# Changes to a minibinder against a Devosia response regulator

The target is a response regulator from an unclassified Devosia, possibly a single domain of that protein.

Target sequence: MMIPENCGVLVVEDEPLVALMIEDMLRDMGGAQIHVAHDQDSARASLEQHAPRLAVMDFNLGQNDSMSLVDACRGRGIAVIIASGYSADDLPLEVRTLPLLPKPFSFEQMSDAIAAALFGSGSA

Starting binder, 81 residues: SRRRARRLLRRLERLVQTFQMLVLFIAYKVRRFLRRLARSGSFGGFSESDRADFRELIRLIDRDFRMFRRDLRDFLRDVAQ

This is the structural model for those sequences.
């Protein structure tokens, strides 16, 4: 399984159906500690409570605070994958260096993003 | 109004993206099930384990379509206002 059993994953997604699909993908990859937050406040609470190693984060939560959550994850050493319905050109420059999942994305694209986030495609 | 129309168009775009993801995810789940079934080599049909997996697959697909249908209905109600 690609995701180590001890690797906690935080999913931040305001659409319940999309969150369920992402959770199902993560479980298929071996994710055993998956926490879902539907807004930034609950996502921050989850960072404090569960200390995940990976975050899959919808940048478009309908609020302007997505950068502060990204910063909080990076300050904790949490690997971040950005999911977005916008093109990379519409995202702030700071997040464009992170693994991106343009919506709509497939299982294979999620798998590739996780590999990049956890193992770095260029670090071998 | 222009503001309302832009809001509704953005919501429509999100619905389309979600539906596209749902289709991709269903295709993945079905392909995975069929590949496992082909590897089992079962004569004449499904094992008991295969039947349980198939029922779960159908349940998940049905759940996801029901959720999407609800979201679409809510959008259409908003359009009618």
């Amino acid at each position: 399984m690609m995701i180590p059993e001890n690797c906690g994953v935080l999913v931040v997604e305001d659409e319940p159906l999309v969150a369920l699909m992402i959770e199902d993908m993560l479980r298929d990859m071996g994710g055993a500690q998956i926490h879902v937050a539907h807004d930034q406040d609950s996502a921050r609470a989850s960072l404090e409570q569960h200390a995940p190693r990976l975050a899959v984060m919808d940048f478009n939560l309908g609020q302007n605070d997505s950068m502060s959550l990204v910063d909080a994850c990076r300050g904790r050493g949490i690997a971040v994958i950005i999911a977005s319905g916008y093109s990379a050109d519409d995202l702030p420059l700071e997040v464009r260096t992170l693994p991106l999942l343009p919506k709509p994305f497939s299982f294979e694209q999620m798998s590739d993003a996780i590999a990049a986030a956890l193992f770095g495609s260029g670090s071998a | 109004s222009r503001r309302r129309a832009r809001r509704l168009l953005r919501r429509l775009e999100r619905l389309v993206q979600t539906f596209q993801m749902l289709v991709l995810f269903i295709a993945y789940k079905v392909r995975r099930f069929l590949r496992r079934l082909a590897r089992s080599g079962s004569f004449g049909g499904f094992s008991e384990s295969d039947r349980a997996d198939f029922r779960e697959l159908i349940r998940l697909i049905d759940r996801d379509f029901r959720m999407f249908r609800r979201d679409l209905r809510d959008f259409l109600r908003d359009v009618a206002q």

Every structure and outcome here is a computed prediction, and none rests on a binding measurement.

## Design 1: R32K

R32K, in binder helix 1, leaves predicted affinity about the same. Lysine keeps the salt bridge to target D28 and gives up arginine's packing against that residue, at no evident cost. The starting design remains the incumbent, the best so far.

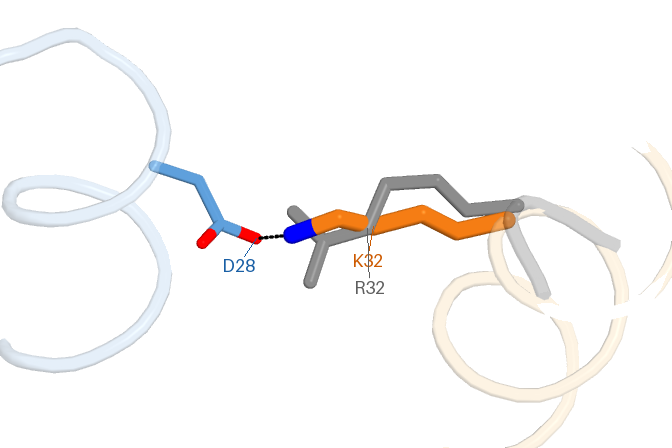
R32K beside target D28, with the old side chain in gray, the new one in orange and target residues in blue. The close-ups each come from a single predicted structure, whose polar contacts are dashed; the discussion ignores those that don't recur across predictions.

## Design 2: R32N

With R32N, the prediction is essentially unchanged and the incumbent stays. The shorter, neutral asparagine makes no lasting contact with the target, which suggests that this position's salt bridge to target D28 is dispensable.

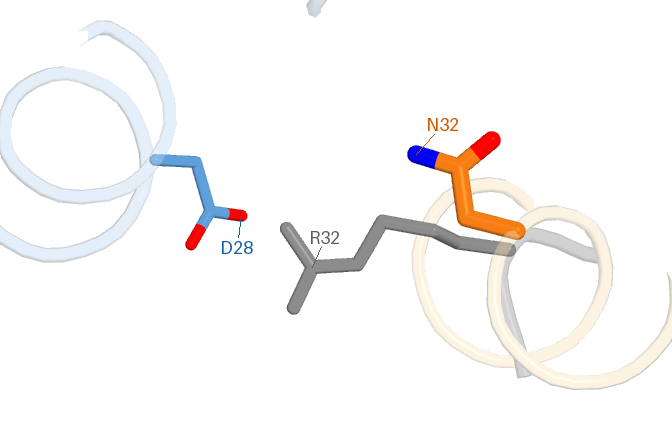
R32N beside target D28.

## Design 3: R32S and M67N

R32S with M67N is disfavored by the calculation. Serine loses touch with target D28. On helix 2, binder M67 lies against target P16, L17 and L20, whereas asparagine only grazes the leucines. Since position 32 tolerates asparagine, poorer cover of this nonpolar patch is the likelier cause, though neither change is tested alone.

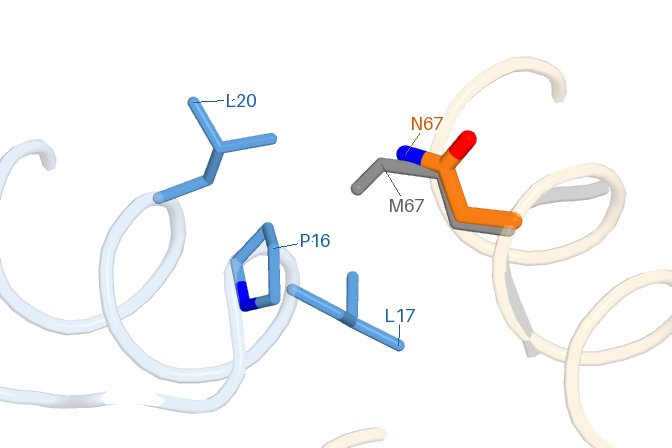
M67N with target P16, L17 and L20.

## Design 4: M21V and L24R

Predicted affinity is lower with M21V and L24R in helix 1. Valine keeps methionine's contacts with target P104 and F105 and meets target M21, but no longer reaches target V18 or K103. Arginine stays against target S106 and adds packing and a backbone hydrogen bond to target P104. These gains may not repay the shortened reach at binder position 21.

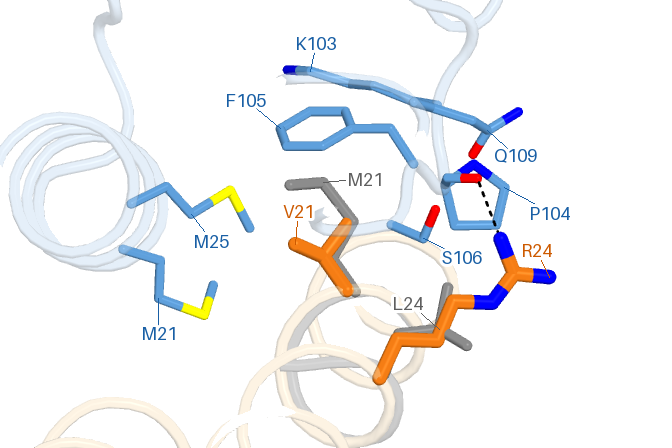
M21V and L24R with target M21, K103, P104, F105 and S106.

## Design 5: Q17M and F25L

Q17M and F25L, both in helix 1, come out level with the incumbent and are not kept. Methionine trades glutamine's hydrogen bond to the target G85 backbone for packing against target G85 and K103. Leucine retains phenylalanine's contacts with target M21 and M25 but loses target D24, while binder M21 gains contact with target M21.

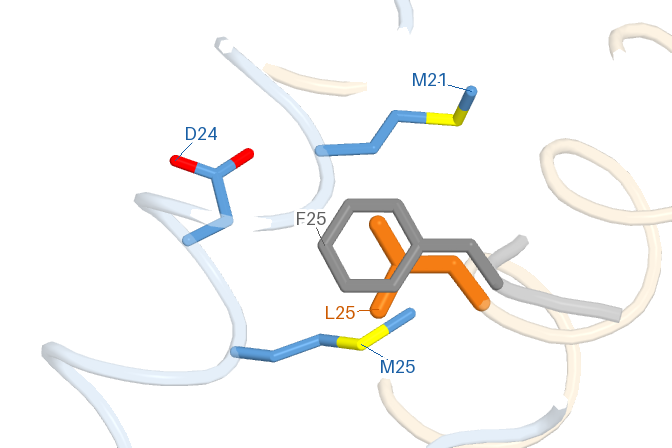
F25L with target M21, D24 and M25.

## Design 6: Y28M and F68L

Together, Y28M and F68L are predicted to destabilize the complex. On helix 1, methionine still meets target F107 but cannot replace tyrosine's hydrogen bond to target D28. On helix 2, leucine only brushes target L17, where phenylalanine rests against it. Either loss could be responsible.

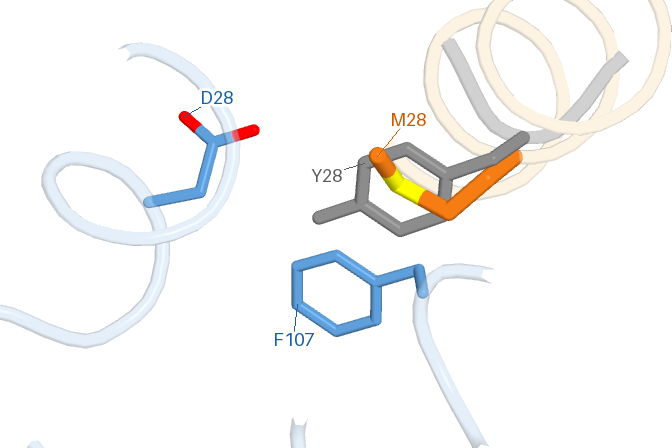
Y28M with target D28 and F107.

## Design 7: M21D and L24F

M21D with L24F comes out far behind in the prediction. The calculation finds no reliable placement for the binder, so new contacts cannot be assigned. Binder M21 normally sits among target V18, K103, P104 and F105, and burying a carboxylate in this largely nonpolar site is plausibly costly. A bulkier ring beside target S106 may also contribute.

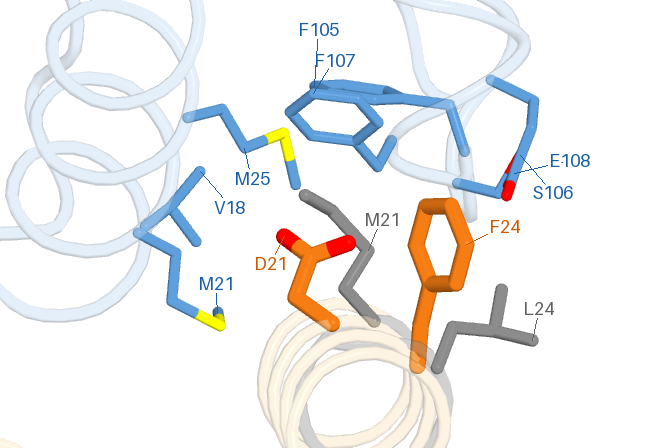
M21D and L24F laid onto the incumbent's pose, with target V18, M21, F105 and S106.

## Design 8: R14K and T18W

The calculation strongly disfavors R14K with T18W, and no dependable binding geometry emerges. In the incumbent's helix 1, R14 forms salt bridges with target D14 and E15, while T18 hydrogen-bonds to target E15 and fits against target L17 and V18. Tryptophan may be too large for the threonine's place, although this pair does not separate the two effects.

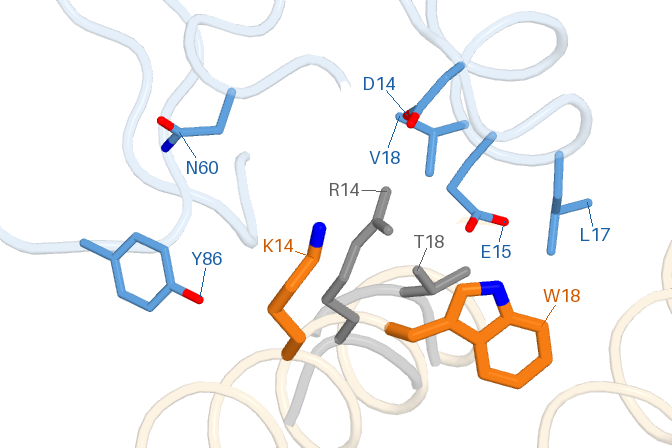
R14K and T18W with target D14, E15, L17 and V18.

## Design 9: Q17T and F25H

Predicted affinity is higher with Q17T and F25H. Threonine gives up the hydrogen bond to the target G85 backbone and settles against target K103 and P104. Histidine preserves the ring's contacts with target M21, D24 and M25 and adds a hydrogen bond to that aspartate. A polar ring seems suited to this border between methionines and an acid, but neither change can be credited alone. Both pass into the new incumbent.

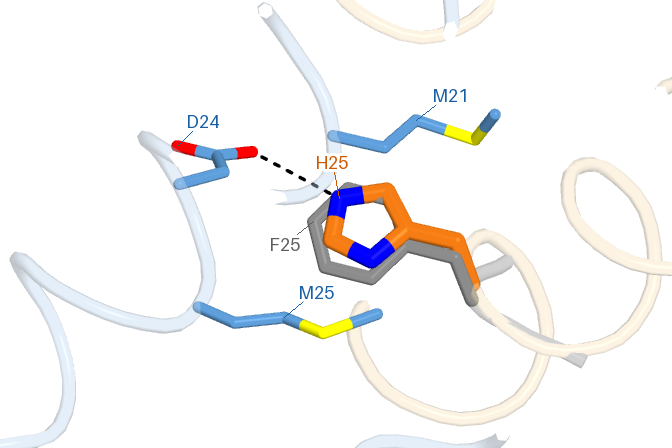
F25H with target M21, D24 and M25.

## Design 10: L24G and F68L

L24G with F68L makes no appreciable difference to the prediction, and the incumbent stands. Glycine drops the contact with target S106, while binder L68 holds phenylalanine's contact with target L17. Elsewhere, binder M21 exchanges target K103 for target M21, and binder K29 leans on target D24. This tolerance of F68L casts suspicion on Y28M in design 6, though the background differs.

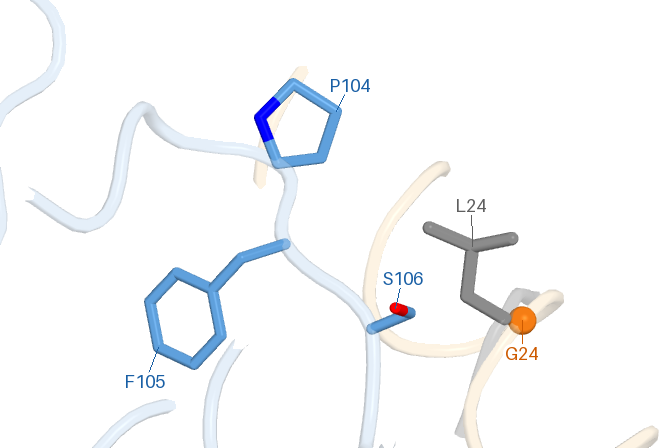
L24G with target P104, F105 and S106.

## Design 11: M21F and L24I

The pair M21F and L24I falls behind in the prediction. Both keep the old contacts, with phenylalanine adding target M21 and isoleucine adding target P104. However, binder T17 loses target P104, binder H25 loses target M25, and binder Y28 loses its hydrogen bond to target D28. The new shapes may nudge helix 1 out of its fit, outweighing the local gains.

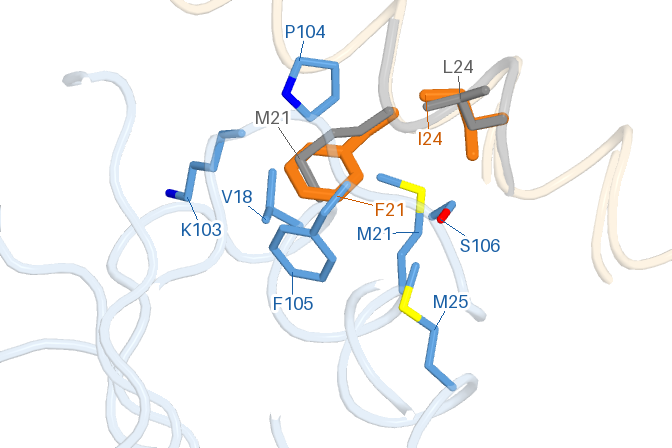
M21F and L24I with target V18, M21, K103, P104, F105 and S106.

## Design 12: R14F

R14F lowers predicted affinity. Arginine's salt bridges to target D14 and E15 vanish, and phenylalanine finds no stable partner. Target E15 also loses its hydrogen bond from binder T18 and now lies near the like charge of binder D71. This acidic loop appears to need a positive side chain opposite it.

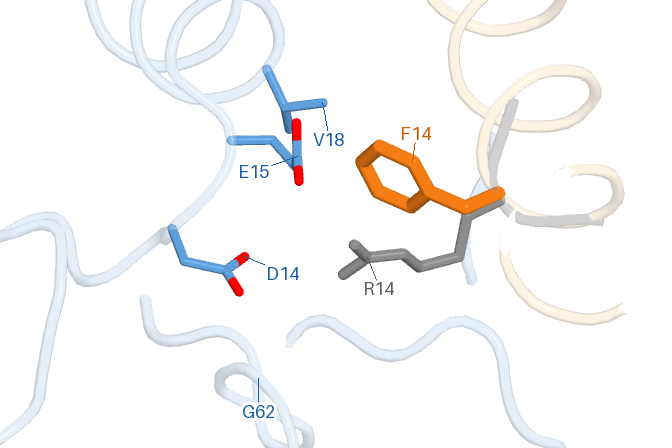
R14F with target D14, E15, V18 and G62.

## Design 13: D64M

D64M, in helix 2, is predicted to stabilize the complex. Aspartate holds a charge against nonpolar target L17, whereas methionine touches that leucine and extends to target M21. Binder M21 also gains packing with target M21, as does binder K29 with target D24. The benefit probably comes from matching a hydrophobic surface with a hydrophobic side chain. D64M joins Q17T and F25H in the incumbent.

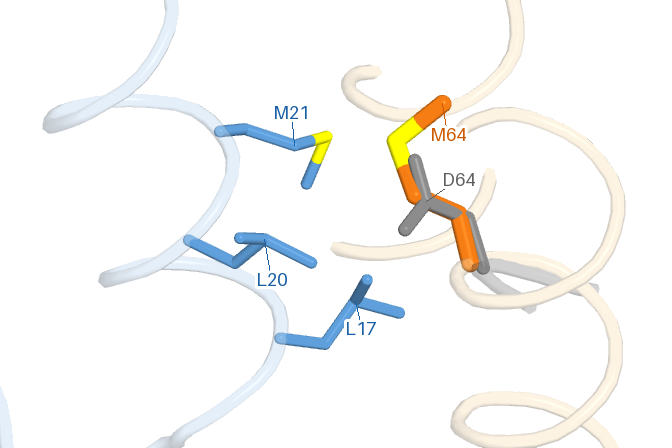
D64M with target L17, L20 and M21.

## Design 14: Y28H

The calculation neither favors nor disfavors Y28H, so tyrosine stays. Histidine loses the packing against target D28 but keeps the hydrogen bond to it and the contact with target F107. A ring that can donate a hydrogen bond seems sufficient here.

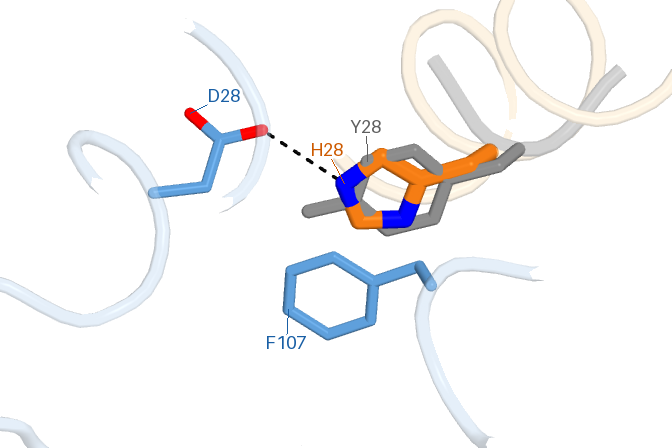
Y28H with target D28 and F107.

## Design 15: R14K and L60F

Predicted affinity holds steady with R14K and L60F, and neither is carried forward. Lysine keeps the salt bridge to target D14 and still touches target E15, though without that salt bridge. On helix 2, phenylalanine retains leucine's contact with target L20 and adds target D24. Unless the effects cancel, lysine is an adequate substitute, which points to T18W as the main problem in design 8.

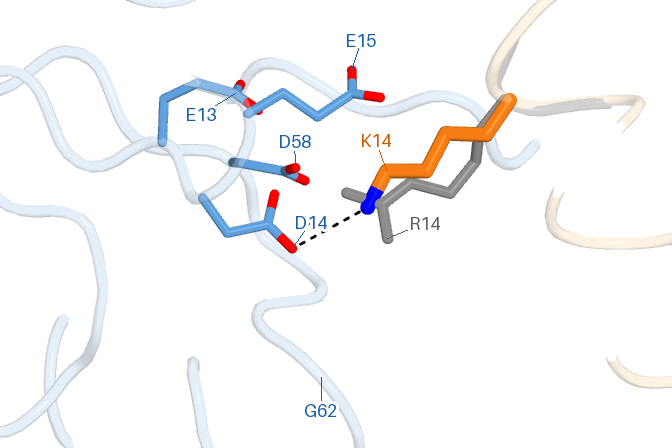
R14K with target E13, D14, E15 and D58.

## Design 16: M64L

M64L roughly ties with the incumbent in the prediction, so methionine remains. Leucine stays against target L17 and meets target L20 in place of target M21. Nonpolar character appears to matter more here than the exact neighbor.

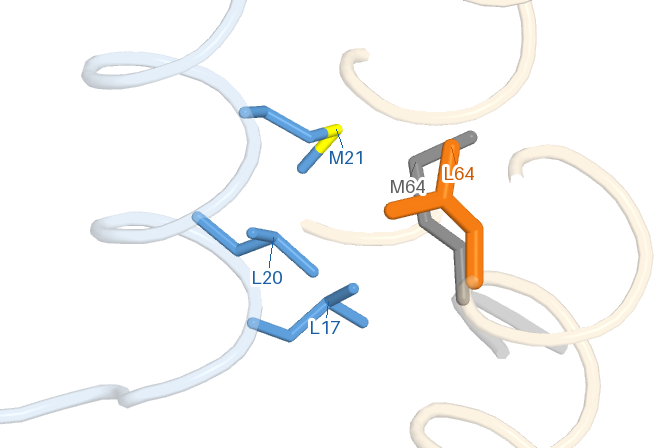
M64L with target L17, L20 and M21.

## Design 17: L60P

L60P is disfavored by the calculation. Proline loses leucine's contact with target L20, and although binder M64 picks up that residue, binder K29 loses its packing against target D24. Proline also lacks the backbone hydrogen that a helix needs for hydrogen bonding, so it may disturb helix 2.

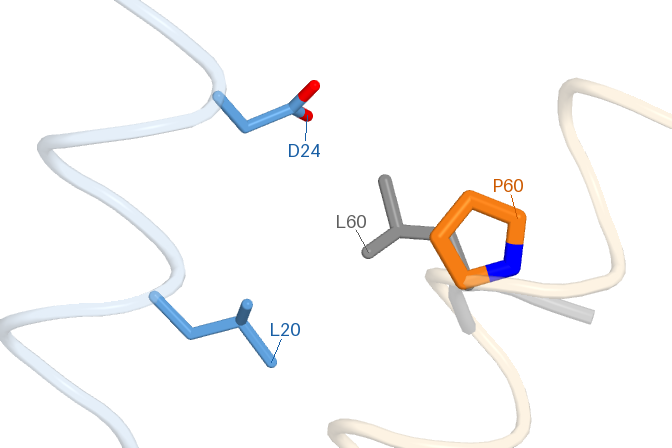
L60P with target L20 and D24.

## Design 18: R10L and T17V

R10L with T17V has little effect on predicted affinity, and the incumbent is retained. Neither arginine nor leucine at binder position 10, in helix 1, engages the target consistently. Valine, similar in shape to threonine, meets the same target K103 and P104, suggesting that the hydroxyl is unnecessary.

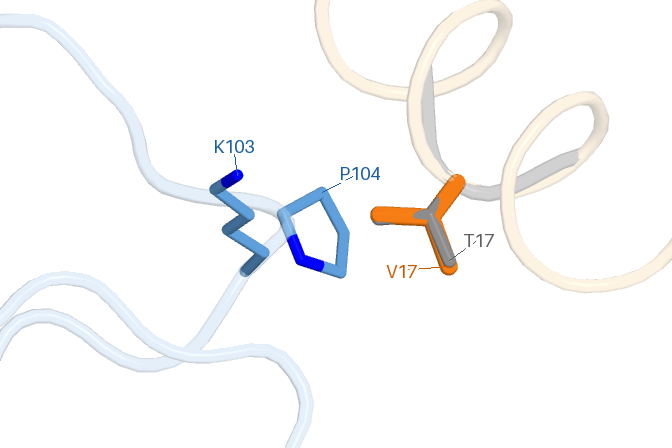
T17V with target K103 and P104.

## Design 19: H25G

H25G comes out behind in the prediction. Removing the ring removes its contacts with target M21, D24 and M25, including the hydrogen bond to the aspartate. Binder Y28 also loses its packing and hydrogen bond with target D28. The histidine may help seat this stretch of helix 1, and glycine's flexibility could add to the cost.

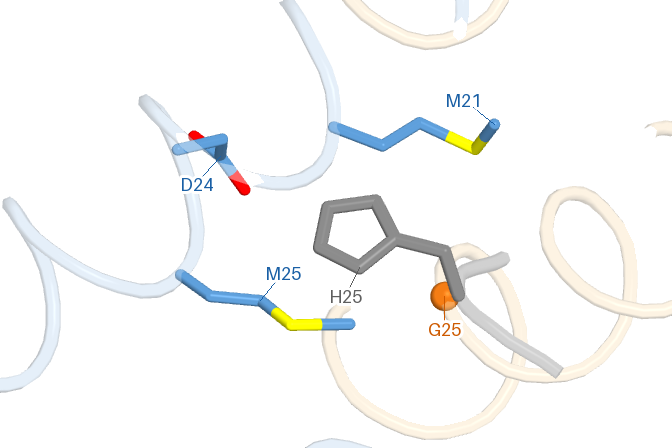
H25G with target M21, D24 and M25.

## The final design: Q17T, F25H and D64M

Design 13 is the best overall. It carries Q17T, F25H and D64M, its predicted affinity is far higher than that of the starting design, and its interface is modelled with confidence.

Final sequence: SRRRARRLLRRLERLVTTFQMLVLHIAYKVRRFLRRLARSGSFGGFSESDRADFRELIRLIDRMFRMFRRDLRDFLRDVAQ

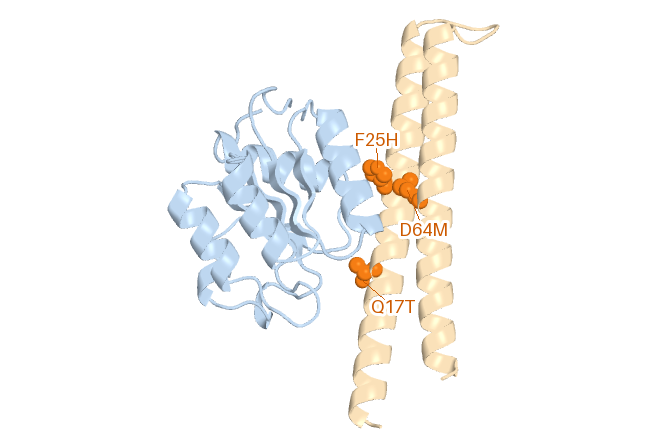
The whole final complex, with the target in pale blue, the binder in pale orange and side chains that differ from the start as orange spheres.

## What this target wants from a binder

The predictions favor nonpolar side chains over the target's hydrophobic center. Binder position 21, spanning target V18, M21 and the K103 to F105 loop, does best as methionine, although each alternative comes paired with a change at position 24. Threonine or valine suits binder position 17 beside that loop. On helix 2, the calculation prefers methionine or leucine to aspartate at 64, with hydrophobic residues at 60, 67 and 68 covering target P16, L17 and L20.

At the acidic edges, the predictions favor charged or hydrogen-bonding partners. These are arginine, or probably lysine, at binder position 14 for target D14 and E15, a small threonine at 18 for target E15, histidine at 25 for target D24, and tyrosine or histidine at 28 for target D28. Binder positions 10, 24 and 32 appear more forgiving.

Single changes argue against an aromatic ring in place of the charge at binder position 14, glycine at 25 and proline at 60. Paired changes suggest, less directly, avoiding great bulk at 18, an acid at 21 and a short polar side chain at 67.